Binder design against a bacterial MAPEG family protein

The site on this bacterial MAPEG family protein posed a mixed chemical problem. Its largely helical surface was rich in aliphatic and aromatic side chains, yet interrupted by histidines, asparagines and charged residues. A binder had to cover the nonpolar stretches without burying those polar groups unpaired.

Target sequence: MTTDLVMLTASAVLTGALVLPYGLAMWTLWPVREVLGNRDAPPPLPPWAERARRAQRNMLENFPHFAALVLVANAAGLANYQTGLGATMFFWARLVHAVVYITGIWWLRAPAYFTGVAGECLILLRLF

Starting minibinder, 67 residues: SMQEVLAEVMEKVPSDDPDNLRELALKILLWGISHWMGKFNEVFEVMNRHRGKGDLLRMFQDVSDVF

All structures, and every gain, loss or tie in binding, were computed rather than measured. Each trial mutated the current lead, meaning the best binder up to that point, and was compared with it.

1. G32→Y in helix 2 and F60→M in helix 3 were applied to the starting design, whose contacts were unknown because it could not be placed reliably on the target. Predicted affinity stayed about level, and neither mutation was kept. The variant's placement was also uncertain, leaving no contacts to interpret.

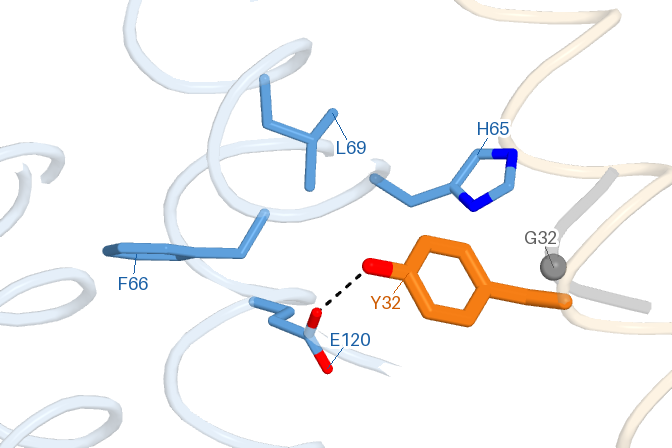
G32→Y is shown with the old residue in gray, the new one in orange, and target H65, F66, L69 and E120 in blue. Each close-up shows one of several predicted models, with close polar atoms joined by dashes; a bond that most other predictions lack is treated as absent in the text.

2. W36→Q exchanged a bulky aromatic in helix 2, still without assignable contacts, for a flexible amide. The variant outperformed the start in silico and became the current lead. Q36 lay against target Y113 and hydrogen-bonded to it, suggesting that a slimmer, polar side chain suited this spot better than an indole.

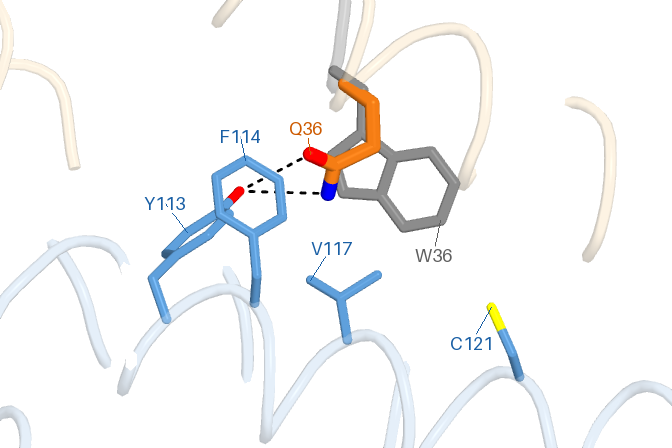
W36→Q is shown with target Y113, F114, V117 and C121.

3. V66→D placed an acid in helix 3, where valine had only grazed target N58. Predicted affinity fell, so valine stayed. The binding mode became uncertain. So faint a contact hardly explained the loss, although aspartate's low helix propensity may have contributed.

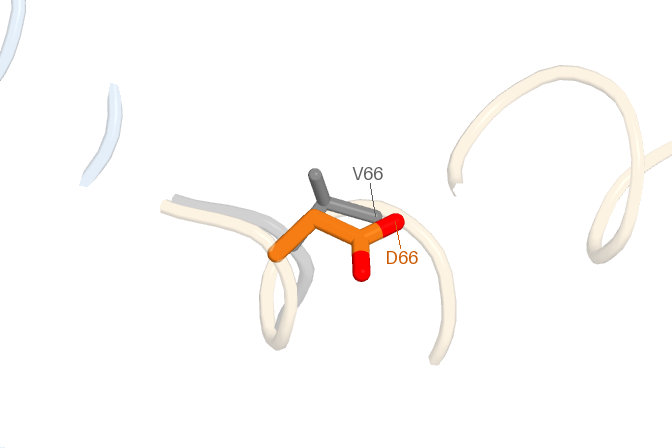
V66→D is shown with no target residue near enough to draw.

4. F67→D altered the binder's last residue, whose ring rested on target A110, Y113 and F114 while its backbone hydrogen-bonded to target N58 and H97. The variant was far inferior by the score and was dropped. No dependable binding mode remained, probably because a small, charged side chain could not replace the ring on this nonpolar patch.

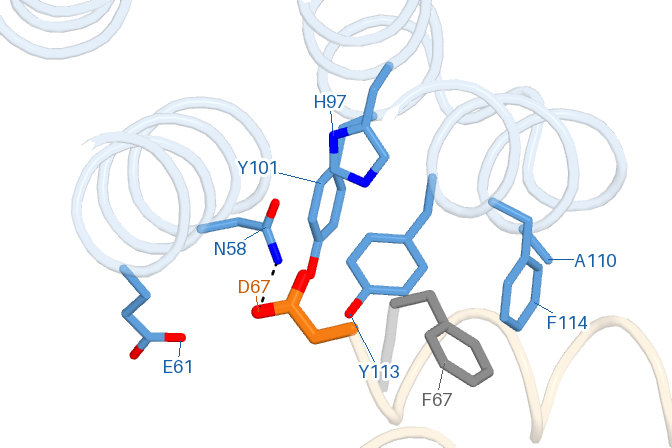
F67→D is shown with target N58, E61, H97, Y101, A110, Y113 and F114.

5. L26→H in helix 2 and L57→E in helix 3 replaced leucines that touched target F128 and W106, respectively. The pair was expected to leave affinity about unchanged and was not adopted. H26 still met F128, whereas E57 had no lasting partner, so neither leucine appeared essential.

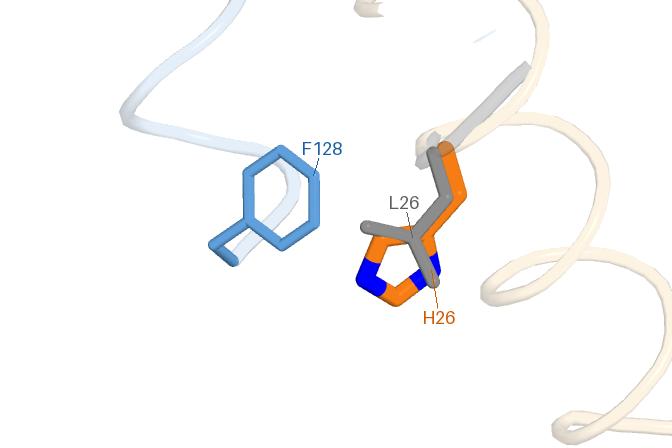
L26→H is shown beside target F128.

6. L24→F enlarged a helix 2 residue lying against target V72, and F67→V shrank the one covering target A110, Y113 and F114. The combination underperformed in silico and was set aside. The binder could no longer be positioned with confidence. Crowding at V72, reduced terminal packing or both may have been responsible.

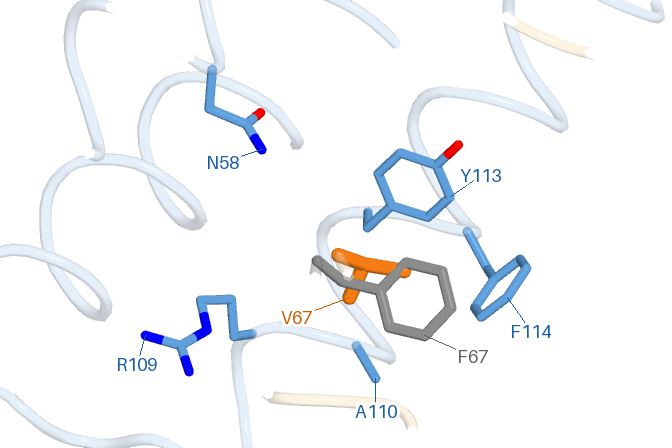
F67→V is shown with target N58, R109, A110, Y113 and F114.

7. W31→L removed a helix 2 indole from target P64 and H65, while F67→W enlarged the ring on target A110, Y113 and F114. Together they were expected to reduce affinity, and the current lead stood. The modelled placement was unreliable. Tryptophan may have been too large for the terminal site, or leucine a poor partner for H65.

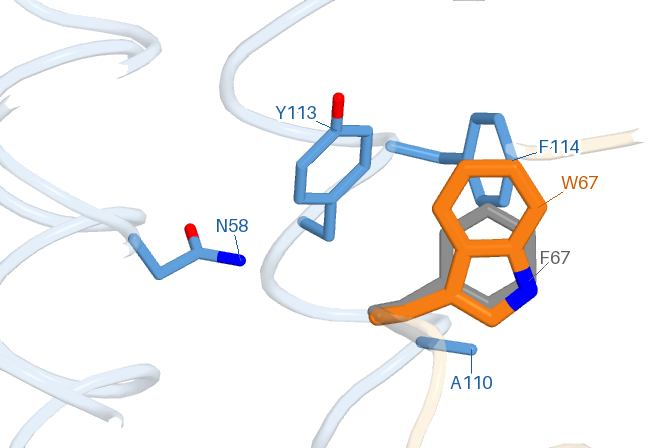
F67→W is shown with target N58, A110, Y113 and F114.

8. W31→L was next paired with K39→W, also in helix 2. W31 contacted target P64 and H65, while K39 formed a salt bridge with target E61 and leaned on Y113. Predicted affinity fell sharply, and both mutations were discarded. No trustworthy complex emerged. Losing the charge pair was a plausible cause, though K39→W was never tested alone.

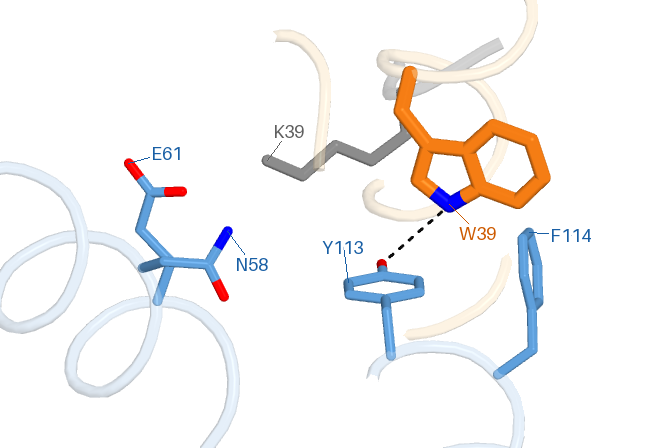
K39→W is shown with target N58, E61, Y113 and F114.

9. M2→L changed a helix 1 residue that touched target P64. By the score the two designs were comparable, so methionine remained. Leucine made the same contact, apparently standing in for a side chain of similar size and hydrophobicity.

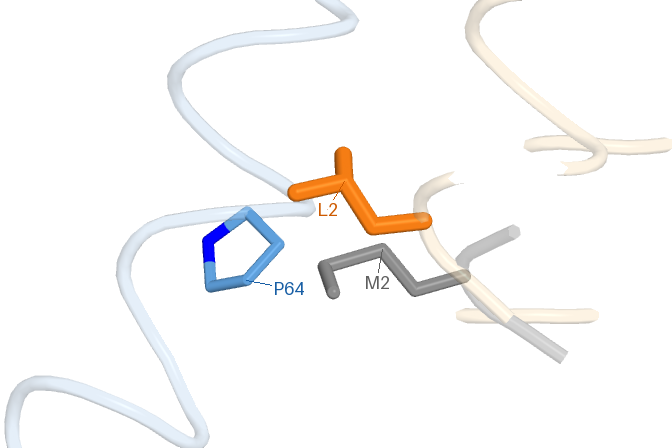
M2→L is shown beside target P64.

10. S64→P replaced a helix 3 serine that sat against target W106, hydrogen-bonded to that residue's backbone, and bonded through its own backbone to target R109. The variant underperformed by a wide margin in silico and was rejected. Its position on the target was unresolved. Proline, lacking both a hydroxyl and a backbone NH, probably disrupted these bonds and distorted the helix.

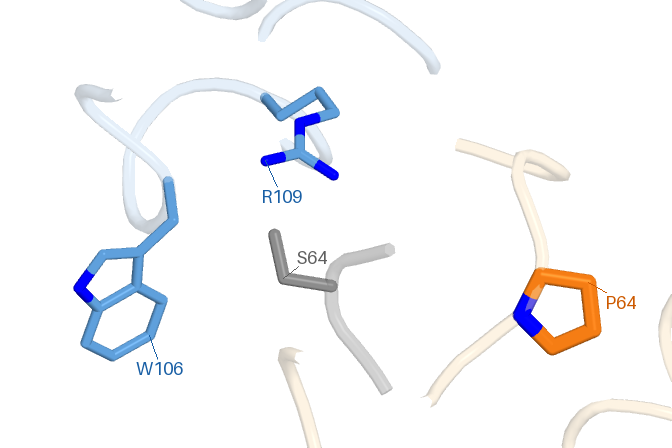
S64→P is shown with target W106 and R109, the variant overlaid on the earlier design's pose.

11. G32→I added a branched side chain to helix 2, where glycine scarcely reached target H65. Predicted affinity rose, and the mutation was carried forward. I32 packed against H65 and binder I28 gained contact with target A68, although binder H35 lost its hydrogen bond to target N62. Filling a gap with a compact hydrophobe probably helped. Tyrosine had brought no gain here, but in a different background and alongside another mutation.

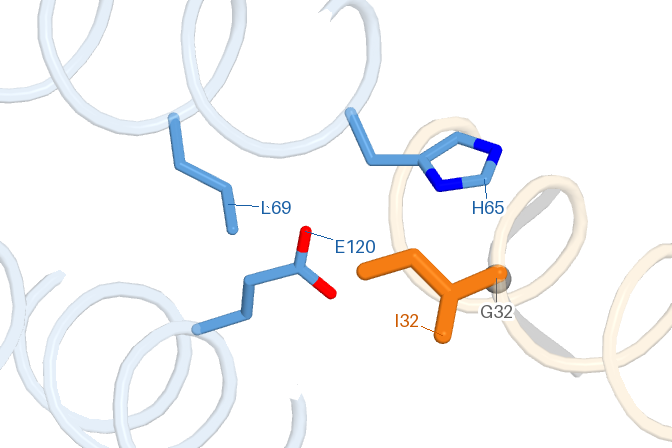
G32→I is shown with target H65, L69 and E120.

12. E11→R reversed a charge in helix 1, at a position with no persistent target contact. Predicted affinity held roughly steady, and glutamate was retained. Arginine found no regular partner either, consistent with a position outside the interface.

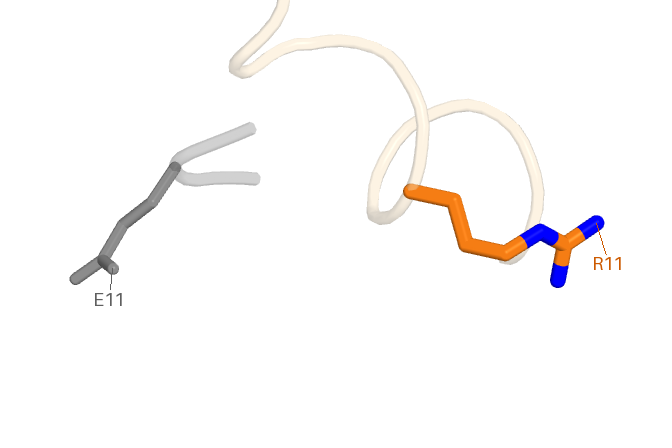
E11→R is shown with the old binder overlaid on the new pose and no target residue within drawing range.

13. Q36→Y replaced the glutamine that touched and hydrogen-bonded to target Y113, and Q61→T shortened a helix 3 residue resting on target W106. The pair was expected to reduce affinity greatly and was not kept. Y36 contacted target Y113 and V117 and hydrogen-bonded to E120, while T61 only brushed W106. Binder I32 also reached target L69, and binder H35 and S64 gained hydrogen bonds to target N62 and R109, respectively. These additions did not explain the outcome. Thinner packing on W106, or the return of a large ring to position 36, may have outweighed them.

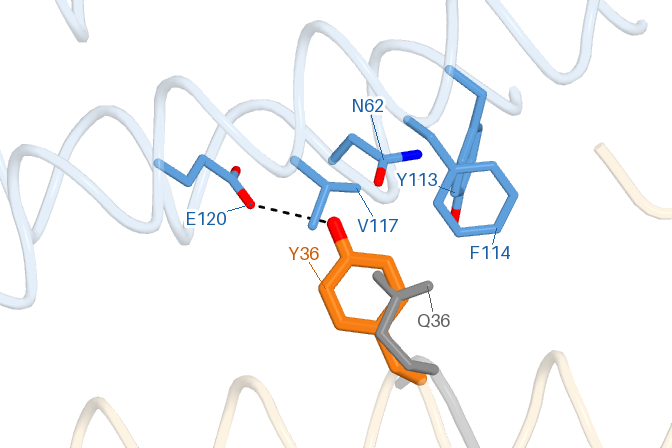
Q36→Y is shown with target N62, Y113, F114, V117 and E120.

14. M2→G removed a side chain that by then had no stable target contact, and W31→E replaced the indole that lay on target P64 and H65 and hydrogen-bonded to the latter. Far superior by the score, this variant became the current lead. E31 retained both packing and a hydrogen bond with H65, G2 skimmed P64 and H65, and binder L6 newly engaged target P64, A67 and A68. Removing bulk may have let helix 1 settle closer while glutamate, unlike the leucine tried earlier, gave the histidine a polar partner. Neither mutation could be credited alone.

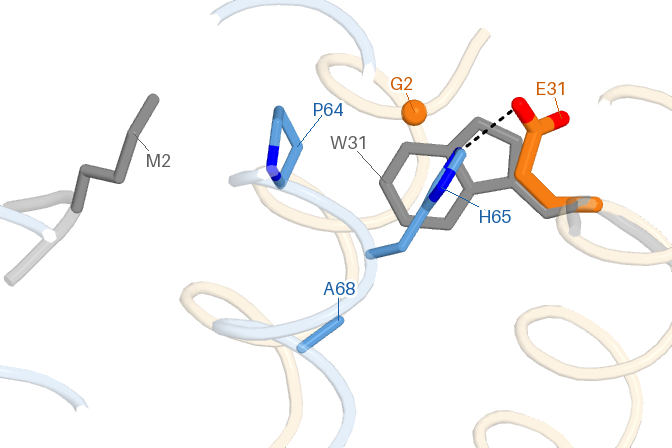
W31→E and M2→G are shown with target P64, H65 and A68.

15. L21→F enlarged a helix 2 residue on target A75 and A76, and F67→Y added a hydroxyl to the ring on target A110, Y113 and F114. The variant roughly matched the current lead in silico and did not replace it. Both new residues preserved their predecessors' contacts, but binder V9, I32 and F40 lost contact with target L71, L69 and F114, respectively. The two rings seemed tolerated, with no net benefit.

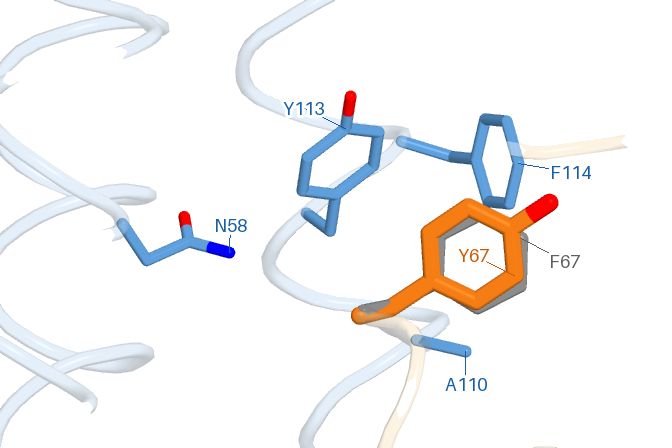
F67→Y, made alongside L21→F, is shown with target N58, A110, Y113 and F114.

16. L6→Y changed the helix 1 leucine on target P64, A67 and A68, accompanied by F67→Y at the terminal patch around target Y113. Predicted affinity fell, and neither was retained. Y6 kept those partners and added target L71, and Y67 preserved the terminal contacts. However, binder I32, F40 and S64 lost packing against target L69, F114 and W106, respectively. Since the previous trial had tolerated Y67, the larger residue at position 6 was the likelier cause, perhaps by shifting the binder.

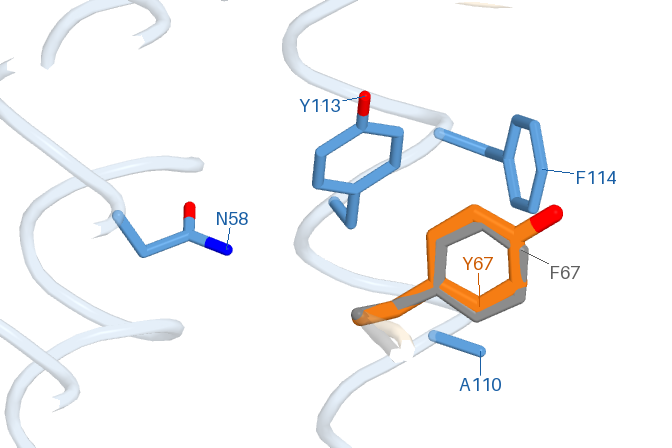
F67→Y, made alongside L6→Y, is shown with target N58, A110, Y113 and F114.

17. D16→R changed a loop residue in marginal contact with target A75, and L26→D replaced the leucine lying on target F128. The pair was expected to enhance affinity and was adopted. R16 packed against A75 and hydrogen-bonded to its backbone, binder V13 gained contact with target V72, and D26 only grazed F128. Arginine's reach and hydrogen-bond donors offered a plausible explanation, though its effect was not isolated.

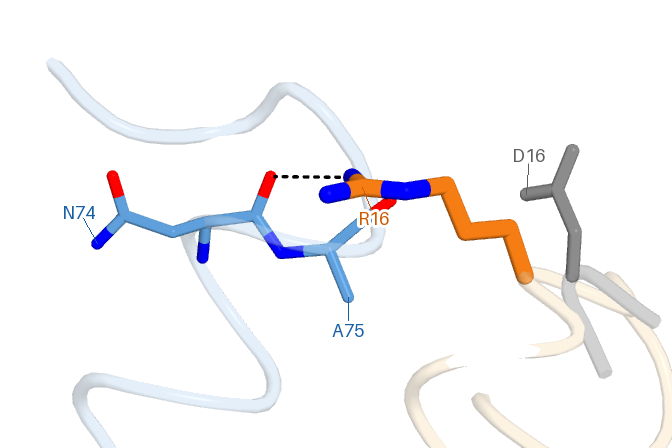
D16→R is shown with target N74 and A75.

The best design overall came from trial 17 and carried M2→G, D16→R, L26→D, W31→E, G32→I and W36→Q. It far outperformed the start in silico, and its interface was predicted with confidence.

Final sequence: SGQEVLAEVMEKVPSRDPDNLRELADKILLEIISHQMGKFNEVFEVMNRHRGKGDLLRMFQDVSDVF

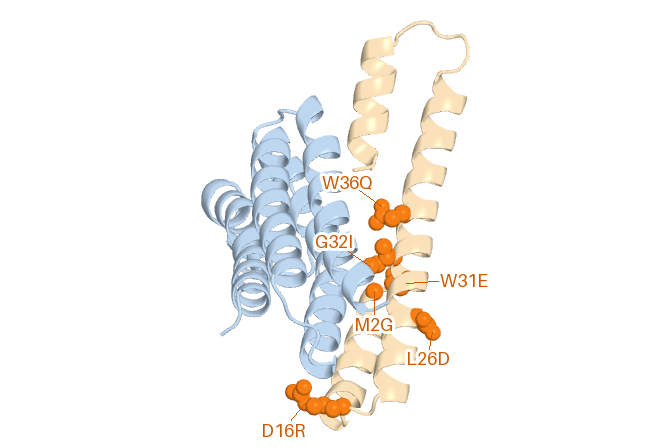
The final complex is shown with the target in pale blue, the binder in pale orange, and side chains that differ from the start as orange spheres.

Along the target's nonpolar stretch from P64 to A76, the predictions favored aliphatic side chains, supplied by binder L6, V9, V13, L21, L24, I28 and I32. Binder A25 and L29 covered the patch around target F128, while binder L57, F60, Q61 and S64 surrounded target W106. Position 67 was best served by a phenylalanine-sized ring on target A110, Y113 and F114, with its backbone bonded to target N58 and H97.

The favored design also paired the target's polar groups. Binder E31 met target H65, Q36 met Y113, K39 and D65 formed salt bridges with E61 and R109, and S64 and R16 bonded to the backbones of W106 and A75, respectively. Binder positions 11 and 26 appeared permissive. The predictions argued against proline at 64, aspartate at 66 or 67, and tryptophan at 36. Less firmly, because the evidence came from paired mutations, they disfavored aromatics at 6, 24 and 39, tyrosine at 36, leucine at 31, threonine at 61, and valine or tryptophan at 67.